User: The target is a GGDEF domain-containing protein from Halomonas: MLDINDQIAQETHLRELTGTDDLTGLANRRRLNERLKEEMSRARRHRHPLTLILLDIDHFKRINDTWGHLAGDQVLQAIGRLCLDTLRQEDVVARLGGEEFALVLPLTQLSEGQQLAERIRQCIETHDFGLGESVITASLGVAECRPDDDAETLLDRADRGLYAAKRSGRNRVISDE
The starting design is this 63-residue minibinder: PLFPPLDLDPDDDEDVIVAVFTELTRLSEEGPPDIQRRAREFRRALRENRTKEGAVARWRALQ

Predicted structure:
């Protein structure tokens, strides 16, 4: 039987192998990158649509500054749950770090991805995070994979939409078409 | 210059980062070819480690 130190080390190693974000239980950045490459390869091979959504919590630093880091962590966990509750089993949701999330949507065209992103945006805006009268919002960027994309260019295109959303007033979905 | 845009608060780290990302996007599309490539690289770096200091440093490197 392993002693407690060996058990802790083995559990940590297994989490690294599974590619799991400790706070939210979602896929981490490494797992997302792996799954994105796999899904892009599959989409190219089978000529299926694939859409990527990037999501960033608006003014997340203010949440931490006002309510403390435990409250910010609870917001991250709640947003992760809202995403999972909206997605299909074949979809991937990941936390990339800080307040940014990614959703990989196989078999999903741009218009379907835009509708899903808007649904998630509304769920976040109307959710009661238990932080007094505070309203928490997110900005989202959406991009459908093109035949000439690789993972880097697809991420870049979704990221351009995300930052256009932030620049234009936040709390909105913008696609890079 | 990029800082401060009319509708951004320069004391808000996120607003500074958004402003830099916006200008890096412009340069990635409208700049000379070597600047376009560097602007794309800097945008990717910001995506992975988003700090005001990092954003300002990258913007200064392209001036």
């Amino acid at each position: 039987m392993l002693d407690i130190n060996d058990q802790i080390a083995q559990e940590t190693h297994l989490r690294e192998l599974t590619g799991t974000d400790d706070l939210t239980g979602l896929a981490n950045r490494r797992r997302l990158n792996e799954r994105l490459k796999e899904e892009m390869s599959r989409a190219r091979r089978h000529r299926h649509p694939l859409t990527l959504i990037l999501l960033d919590i608006d003014h997340f630093k203010r949440i931490n500054d006002t309510w403390g880091h435990l409250a910010g962590d609870q917001v991250l966990q709640a947003i992760g749950r809202l995403c999972l509750d909206t997605l299909r089993q074949e979809d991937v949701v990941a936390r990339l770090g800080g307040e940014e999330f990614a959703l990989v949507l196989p078999l999903t065209q741009l218009s379907e991805g835009q509708q899903l992103a808007e649904r998630i945006r509304q769920c976040i805006e109307t959710h009661d995070f238990g932080l007094g009268e505070s309203v928490i919002t997110a900005s989202l960027g959406v991009a459908e994979c093109r035949p000439d994309d690789d993972a880097e260019t697809l991420l870049d295109r979704a990221d351009r939409g995300l930052y256009a959303a932030k620049r234009s007033g936040r709390n909105r979905v913008i696609s890079d078409e | 210059p990029l800082f401060p845009p009319l509708d951004l608060d320069p004391d808000d780290d996120e607003d500074v980062i958004v402003a830099v990302f916006t200008e890096l996007t412009r340069l990635s599309e409208e700049g000379p070819p070597d600047i376009q490539r560097r602007a794309r690289e800097f945008r990717r770096a910001l995506r992975e480690n988003r700090t005001k200091e990092g954003a300002v440093a990258r913007w200064r490197a392209l001036q």
How does it sit?

Reply: The structures and binding effects here are all model predictions, and experiments might show otherwise. The binder's first helix rests Val18 and Phe21 against the target's Tyr163, while Glu14, Asp15 and Glu29 pair with the target's Lys166, Arg170 and Arg160. From the second helix and following loop, the binder's Arg43, Arg44, Arg47 and Arg50 meet an acidic patch on the target: Asp56, Glu100, Glu152, Asp156 and Asp159.

User: Does L8F hurt or help binding?

Reply: It is predicted to hurt. The binder's Leu8 sits in a loop with no lasting target contact, yet with phenylalanine there the complex has no reliable pose. The contacts don't explain why.

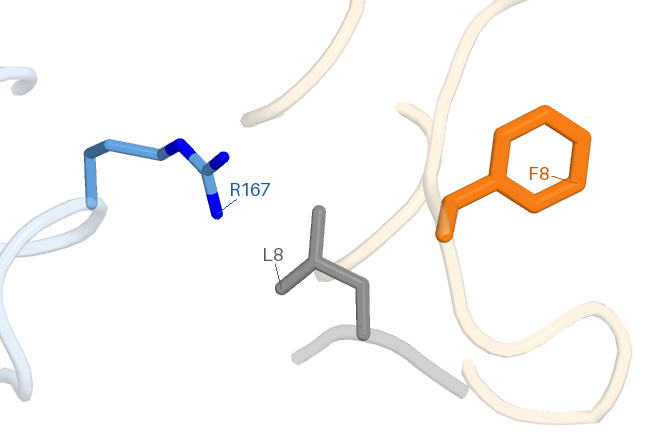
L8F, overlaid on the earlier pose near the target's Arg167, with the old side chain gray, the new one orange and target residues blue. These views use one predicted model apiece and draw its polar contacts as dashes; the text follows the consensus of the predictions, so the two can differ.

User: Is T25D an improvement over the starting design?

Reply: Yes, a predicted improvement. In the binder's first helix, Thr25 only grazes the target's Arg160, whereas Asp25 rests against it. A negative side chain plausibly suits that positive neighbor, though no salt bridge appears. The binder's Arg43 also shifts from the target's Asp156 to Asp159, escaping the like charge of Arg160. T25D is kept.

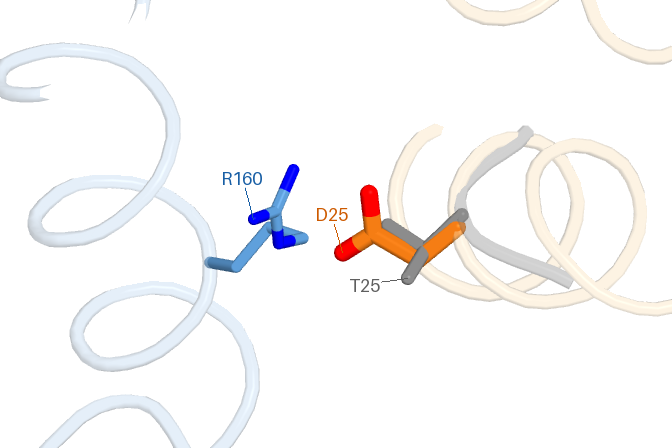
T25D beside the target's Arg160.

User: Is binding lower or higher after D25E with R50K?

Reply: Lower than for the best design so far, by prediction. The binder's longer Glu25 gains salt bridges to the target's Arg160 and Arg167. But its Arg50 bridges the target's Asp56, Glu100 and Asp159 and hydrogen-bonds to Tyr163, and Lys50 holds none of these here. That loss may outweigh the gain, although neither substitution is tested alone.

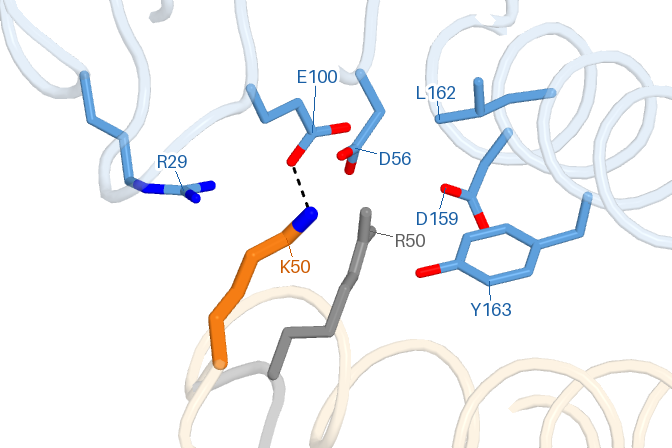
R50K among the target's Asp56, Glu100, Asp159 and Tyr163.

User: What do F21M, R43L and R50V do together?

Reply: They are predicted to hurt badly, leaving no dependable pose. The binder's Phe21 gives up its ring against the target's Tyr163, and hydrocarbon side chains replace the arginines that pair with the target's Asp159. Lost charge pairing is a likely cause, but the effects can't be separated.

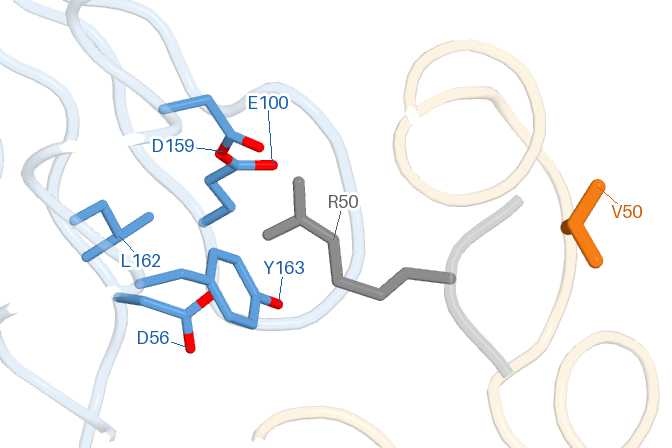
R50V, overlaid on the earlier pose near the target's Asp56, Glu100, Asp159 and Tyr163.

User: Does the E14W, R43Y and R47H mutant improve on the best design so far?

Reply: No, it's a large predicted step backward, with no trustworthy pose. The binder's Glu14 pairs with the target's Lys166 and Arg170, while its Arg43 and Arg47 both pair with the target's Asp159. Largely uncharged rings probably can't stand in for those salt bridges.

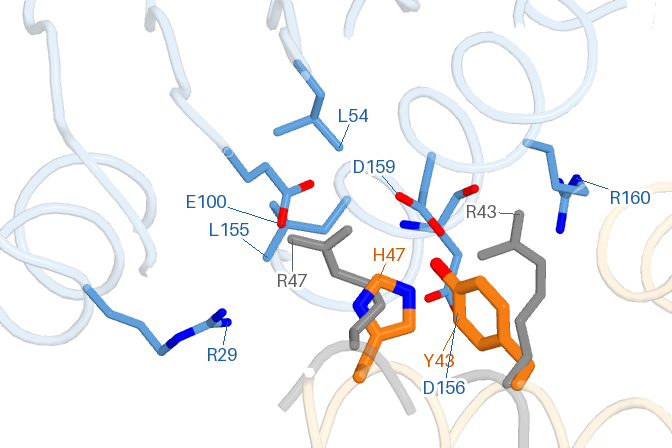
R47H and R43Y, overlaid on the earlier pose near the target's Glu100, Asp156, Asp159 and Arg160.

User: Is binding lower or higher with F21A, A45L and R50K?

Reply: Much higher, in the prediction. The binder's small Ala21 still touches the target's Tyr163, and Leu45, like the alanine it replaces, has no steady target contact. This time Lys50 bridges the target's Glu100 and Asp159 and lies against Tyr163, so lysine's behavior depends on its surroundings. The binder's Arg47 moves its salt bridging toward the target's Glu152 and settles against Leu155 and Asp156. Less bulk at position 21 may let the helices seat better, but no substitution can take sole credit. All three are carried forward.

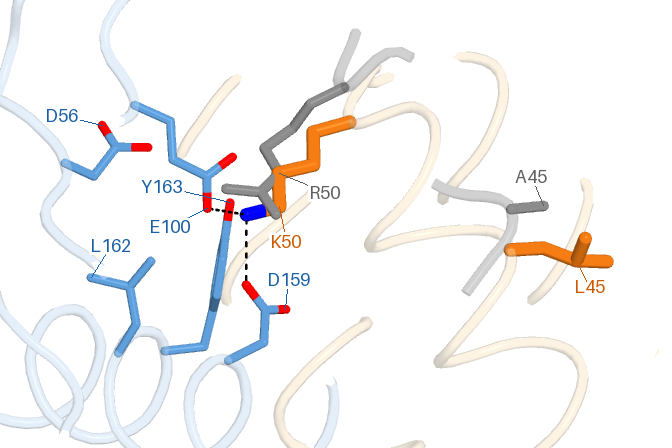
R50K and A45L, with the target's Asp56, Glu100, Asp159 and Tyr163.

User: Do V18I, R47D and E48M hurt or help?

Reply: They are expected to hurt greatly, and no convincing pose remains. The binder's Val18 nestles among the target's Tyr163, Lys166 and Arg167, where isoleucine adds bulk. Met48 removes a binder charge that faces a like one on the target's Glu152. The strongest suspect is R47D, which puts an acid where arginine pairs with the target's Glu152 and Asp156.

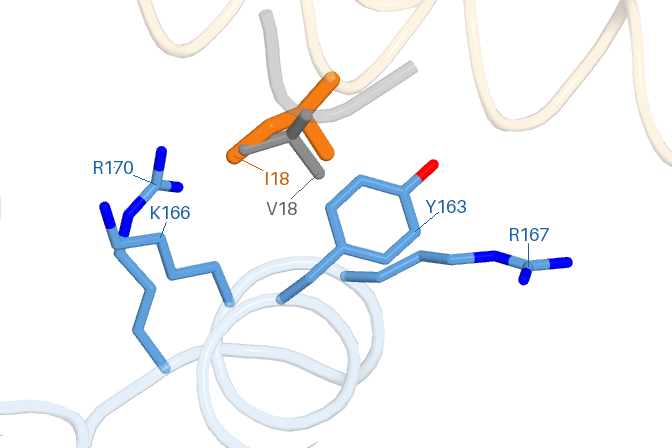
V18I among the target's Tyr163, Lys166, Arg167 and Arg170.

User: Is the D15E, I17G and D25Y mutant an improvement?

Reply: No, it's predicted to be far worse, without a settled pose. The substitutions lengthen the binder's acid facing the target's Arg170, remove a side chain resting on Tyr163, and take away the negative charge beside Arg160. Glycine may also loosen the first helix. Any of these could contribute.

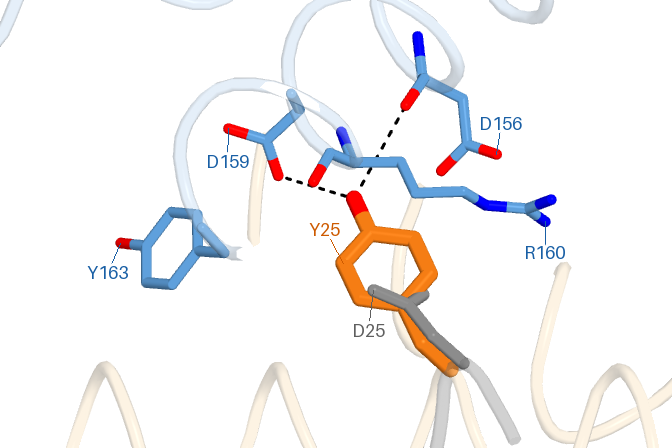
D25Y near the target's Asp156, Asp159, Arg160 and Tyr163.

User: Is binding lower or higher after V18E alone?

Reply: Predicted binding is far lower, and the pose becomes unreliable. Glutamate might seem suited to the target's Lys166 and Arg167, but the binder's Val18 packs against those residues and Tyr163. The spot apparently needs a compact nonpolar group, and burying a charge there would be costly.

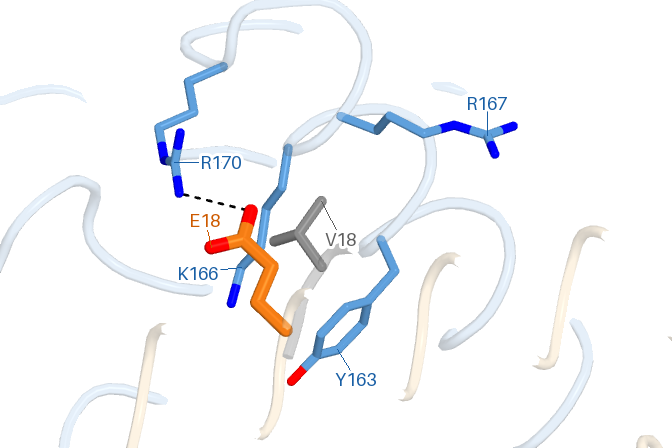
V18E among the target's Tyr163, Lys166, Arg167 and Arg170.

User: Does K50P hurt or help?

Reply: It hurts severely in the model. Proline in this binder loop loses lysine's salt bridges to the target's Glu100 and Asp159 and only brushes Tyr163. The binder's Arg47 also stops packing against the target's Leu155 and Asp156. This suggests position 50 needs reach and positive charge, though proline may distort the loop too.

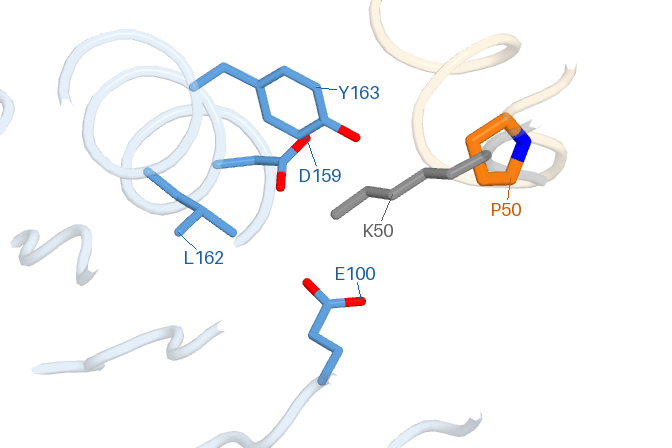
K50P near the target's Glu100, Asp159, Leu162 and Tyr163.

User: Does V18M with K50R beat the best design so far?

Reply: No, it's a major predicted setback, with no credible pose. Arginine at binder position 50 pairs well with the target's acids in earlier designs, so suspicion falls on the longer Met18 crowding the target's Tyr163, Lys166 and Arg167. This mutant alone can't confirm that.

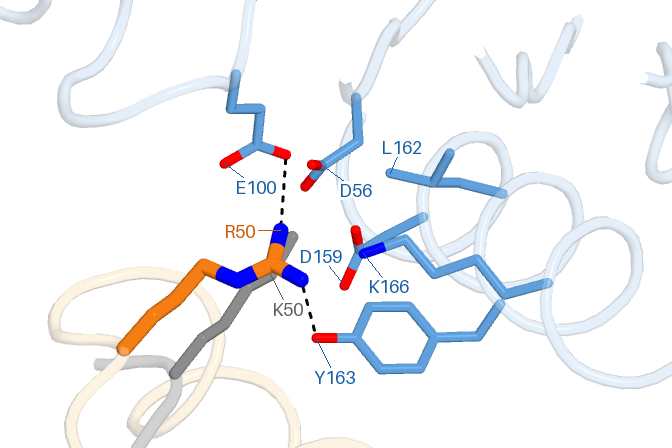
K50R near the target's Asp56, Glu100, Asp159 and Tyr163.

User: Is binding lower or higher after R44E?

Reply: Much lower, as computed. The binder's Arg44 lies against the target's Glu152 and forms a salt bridge with Asp156. Glu44 puts a negative charge beside both, presumably turning attraction into repulsion.

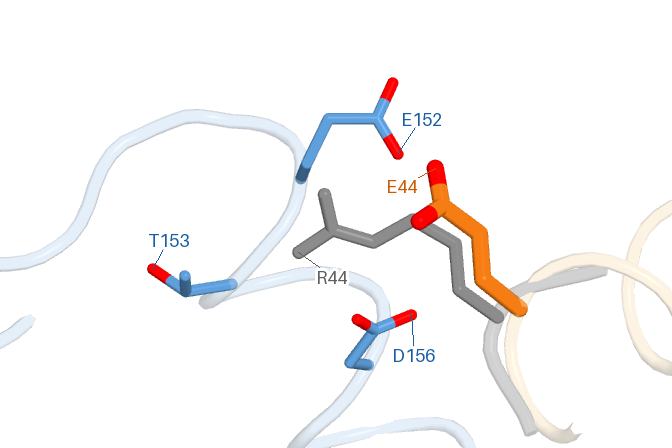
R44E facing the target's Glu152, Thr153 and Asp156.

User: Does A21Y hurt or help?

Reply: It is predicted to hurt considerably. Tyr21 still touches the target's Tyr163, but the binder shifts. Its Arg43 loses a hydrogen bond to the backbone of the target's Asp159 and nears the like-charged Arg160, while its Arg47 lets go of the target's Asp156. The ring seems to push the binder out of place, which fits the earlier gain with alanine here.

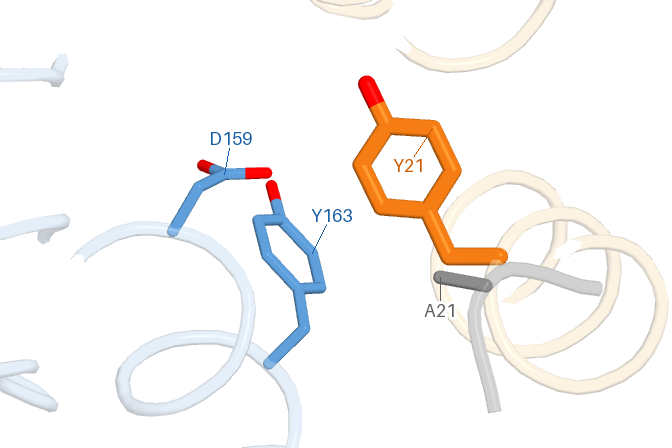
A21Y beside the target's Asp159 and Tyr163.

User: Is R43N an improvement?

Reply: No, it's a long step backward in predicted binding, and no firm pose emerges. The binder's Arg43 holds the target's Asp159 through both a salt bridge and a backbone hydrogen bond. Asparagine is polar, but probably lacks the length and charge to do that.

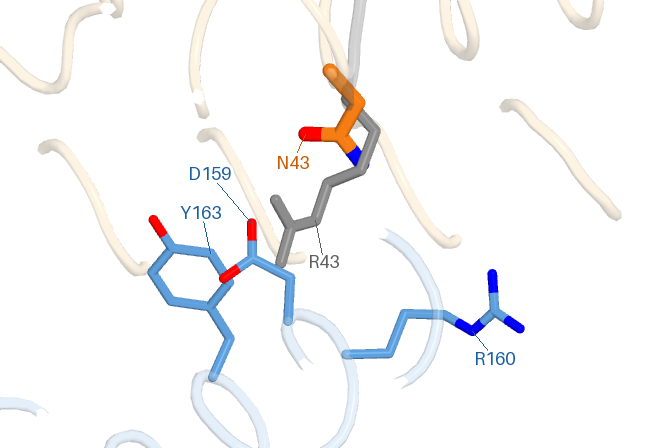
R43N near the target's Asp159, Arg160 and Tyr163.

User: Is binding lower or higher with P10N and E48D?

Reply: Higher, according to the prediction. Binder position 10, in a loop, has no persistent target contact either way, and Asp48 remains near the like charge of the target's Glu152. The binder's Arg47 gains a hydrogen bond to that glutamate's backbone, while it and Arg44 lose packing against the target's Asp156. The shorter acid might ease repulsion, but the contacts don't clearly explain the gain. Both substitutions are kept.

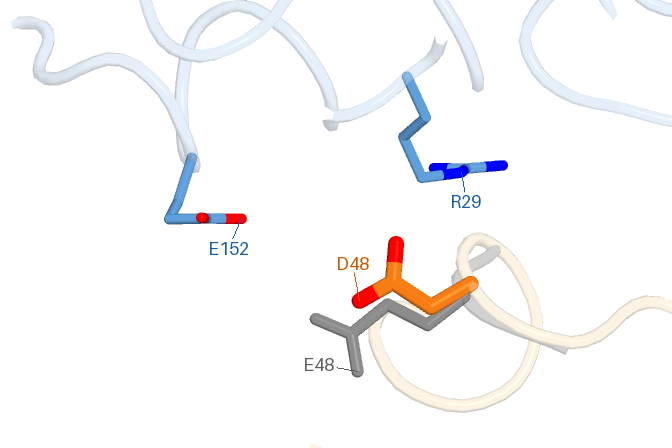
E48D near the target's Arg29 and Glu152.

User: Do D25Y and R44K hurt or help?

Reply: Together they are predicted to hurt a great deal. The binder's Tyr25 keeps contact with the target's Arg160 and adds a hydrogen bond to Asp159, but the binder's Arg43 loses its hold on Asp159, and its Ile17 leaves the target's Tyr163. Lys44 bridges the target's Glu152 instead of Asp156. Tyrosine may be displacing Arg43, though the lysine could share the blame.

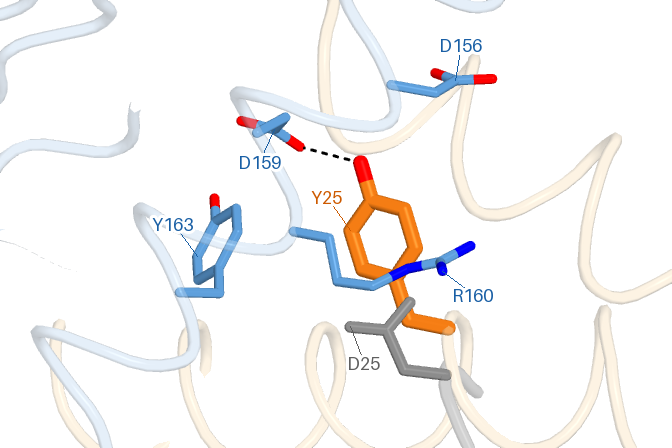
D25Y among the target's Asp156, Asp159, Arg160 and Tyr163.

User: Which design comes out best overall?

Reply: The one carrying P10N, F21A, T25D, A45L, E48D and R50K, which has a confidently modelled interface and far better predicted binding than the start: PLFPPLDLDNDDDEDVIVAVATELDRLSEEGPPDIQRRAREFRRLLRDNKTKEGAVARWRALQ

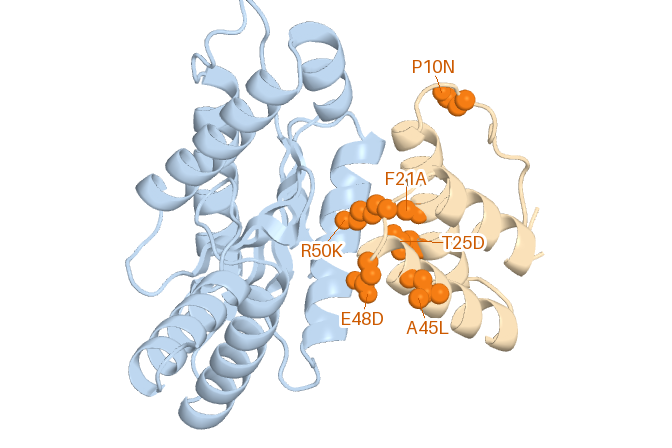
The final complex, with the target pale blue, the binder pale orange and side chains that differ from the start as orange spheres.

User: What does this target want from a binder?

Reply: The predictions favor a close nonpolar fit flanked by complementary charges. Around the target's Tyr163, they prefer the binder's Ile17, a compact Val18 and a small Ala21. Facing the target's Arg160, they favor aspartate at binder position 25. The binder's Glu14 and Asp15 supply acids for the target's Lys166 and Arg170, although neither is tested alone.

Toward the target's Glu100, Glu152, Asp156 and Asp159, they favor long, positive side chains: arginine at binder positions 43, 44 and 47, and lysine at 50, where arginine can also form salt bridges. The evidence for position 47 comes only from combined substitutions.

They disfavor acidic or neutral replacements in that positive group, a charge at binder position 18, tyrosine at 21 and phenylalanine at 8. Extra bulk at 18 or 25 also looks unfavorable, though it only appears alongside other substitutions.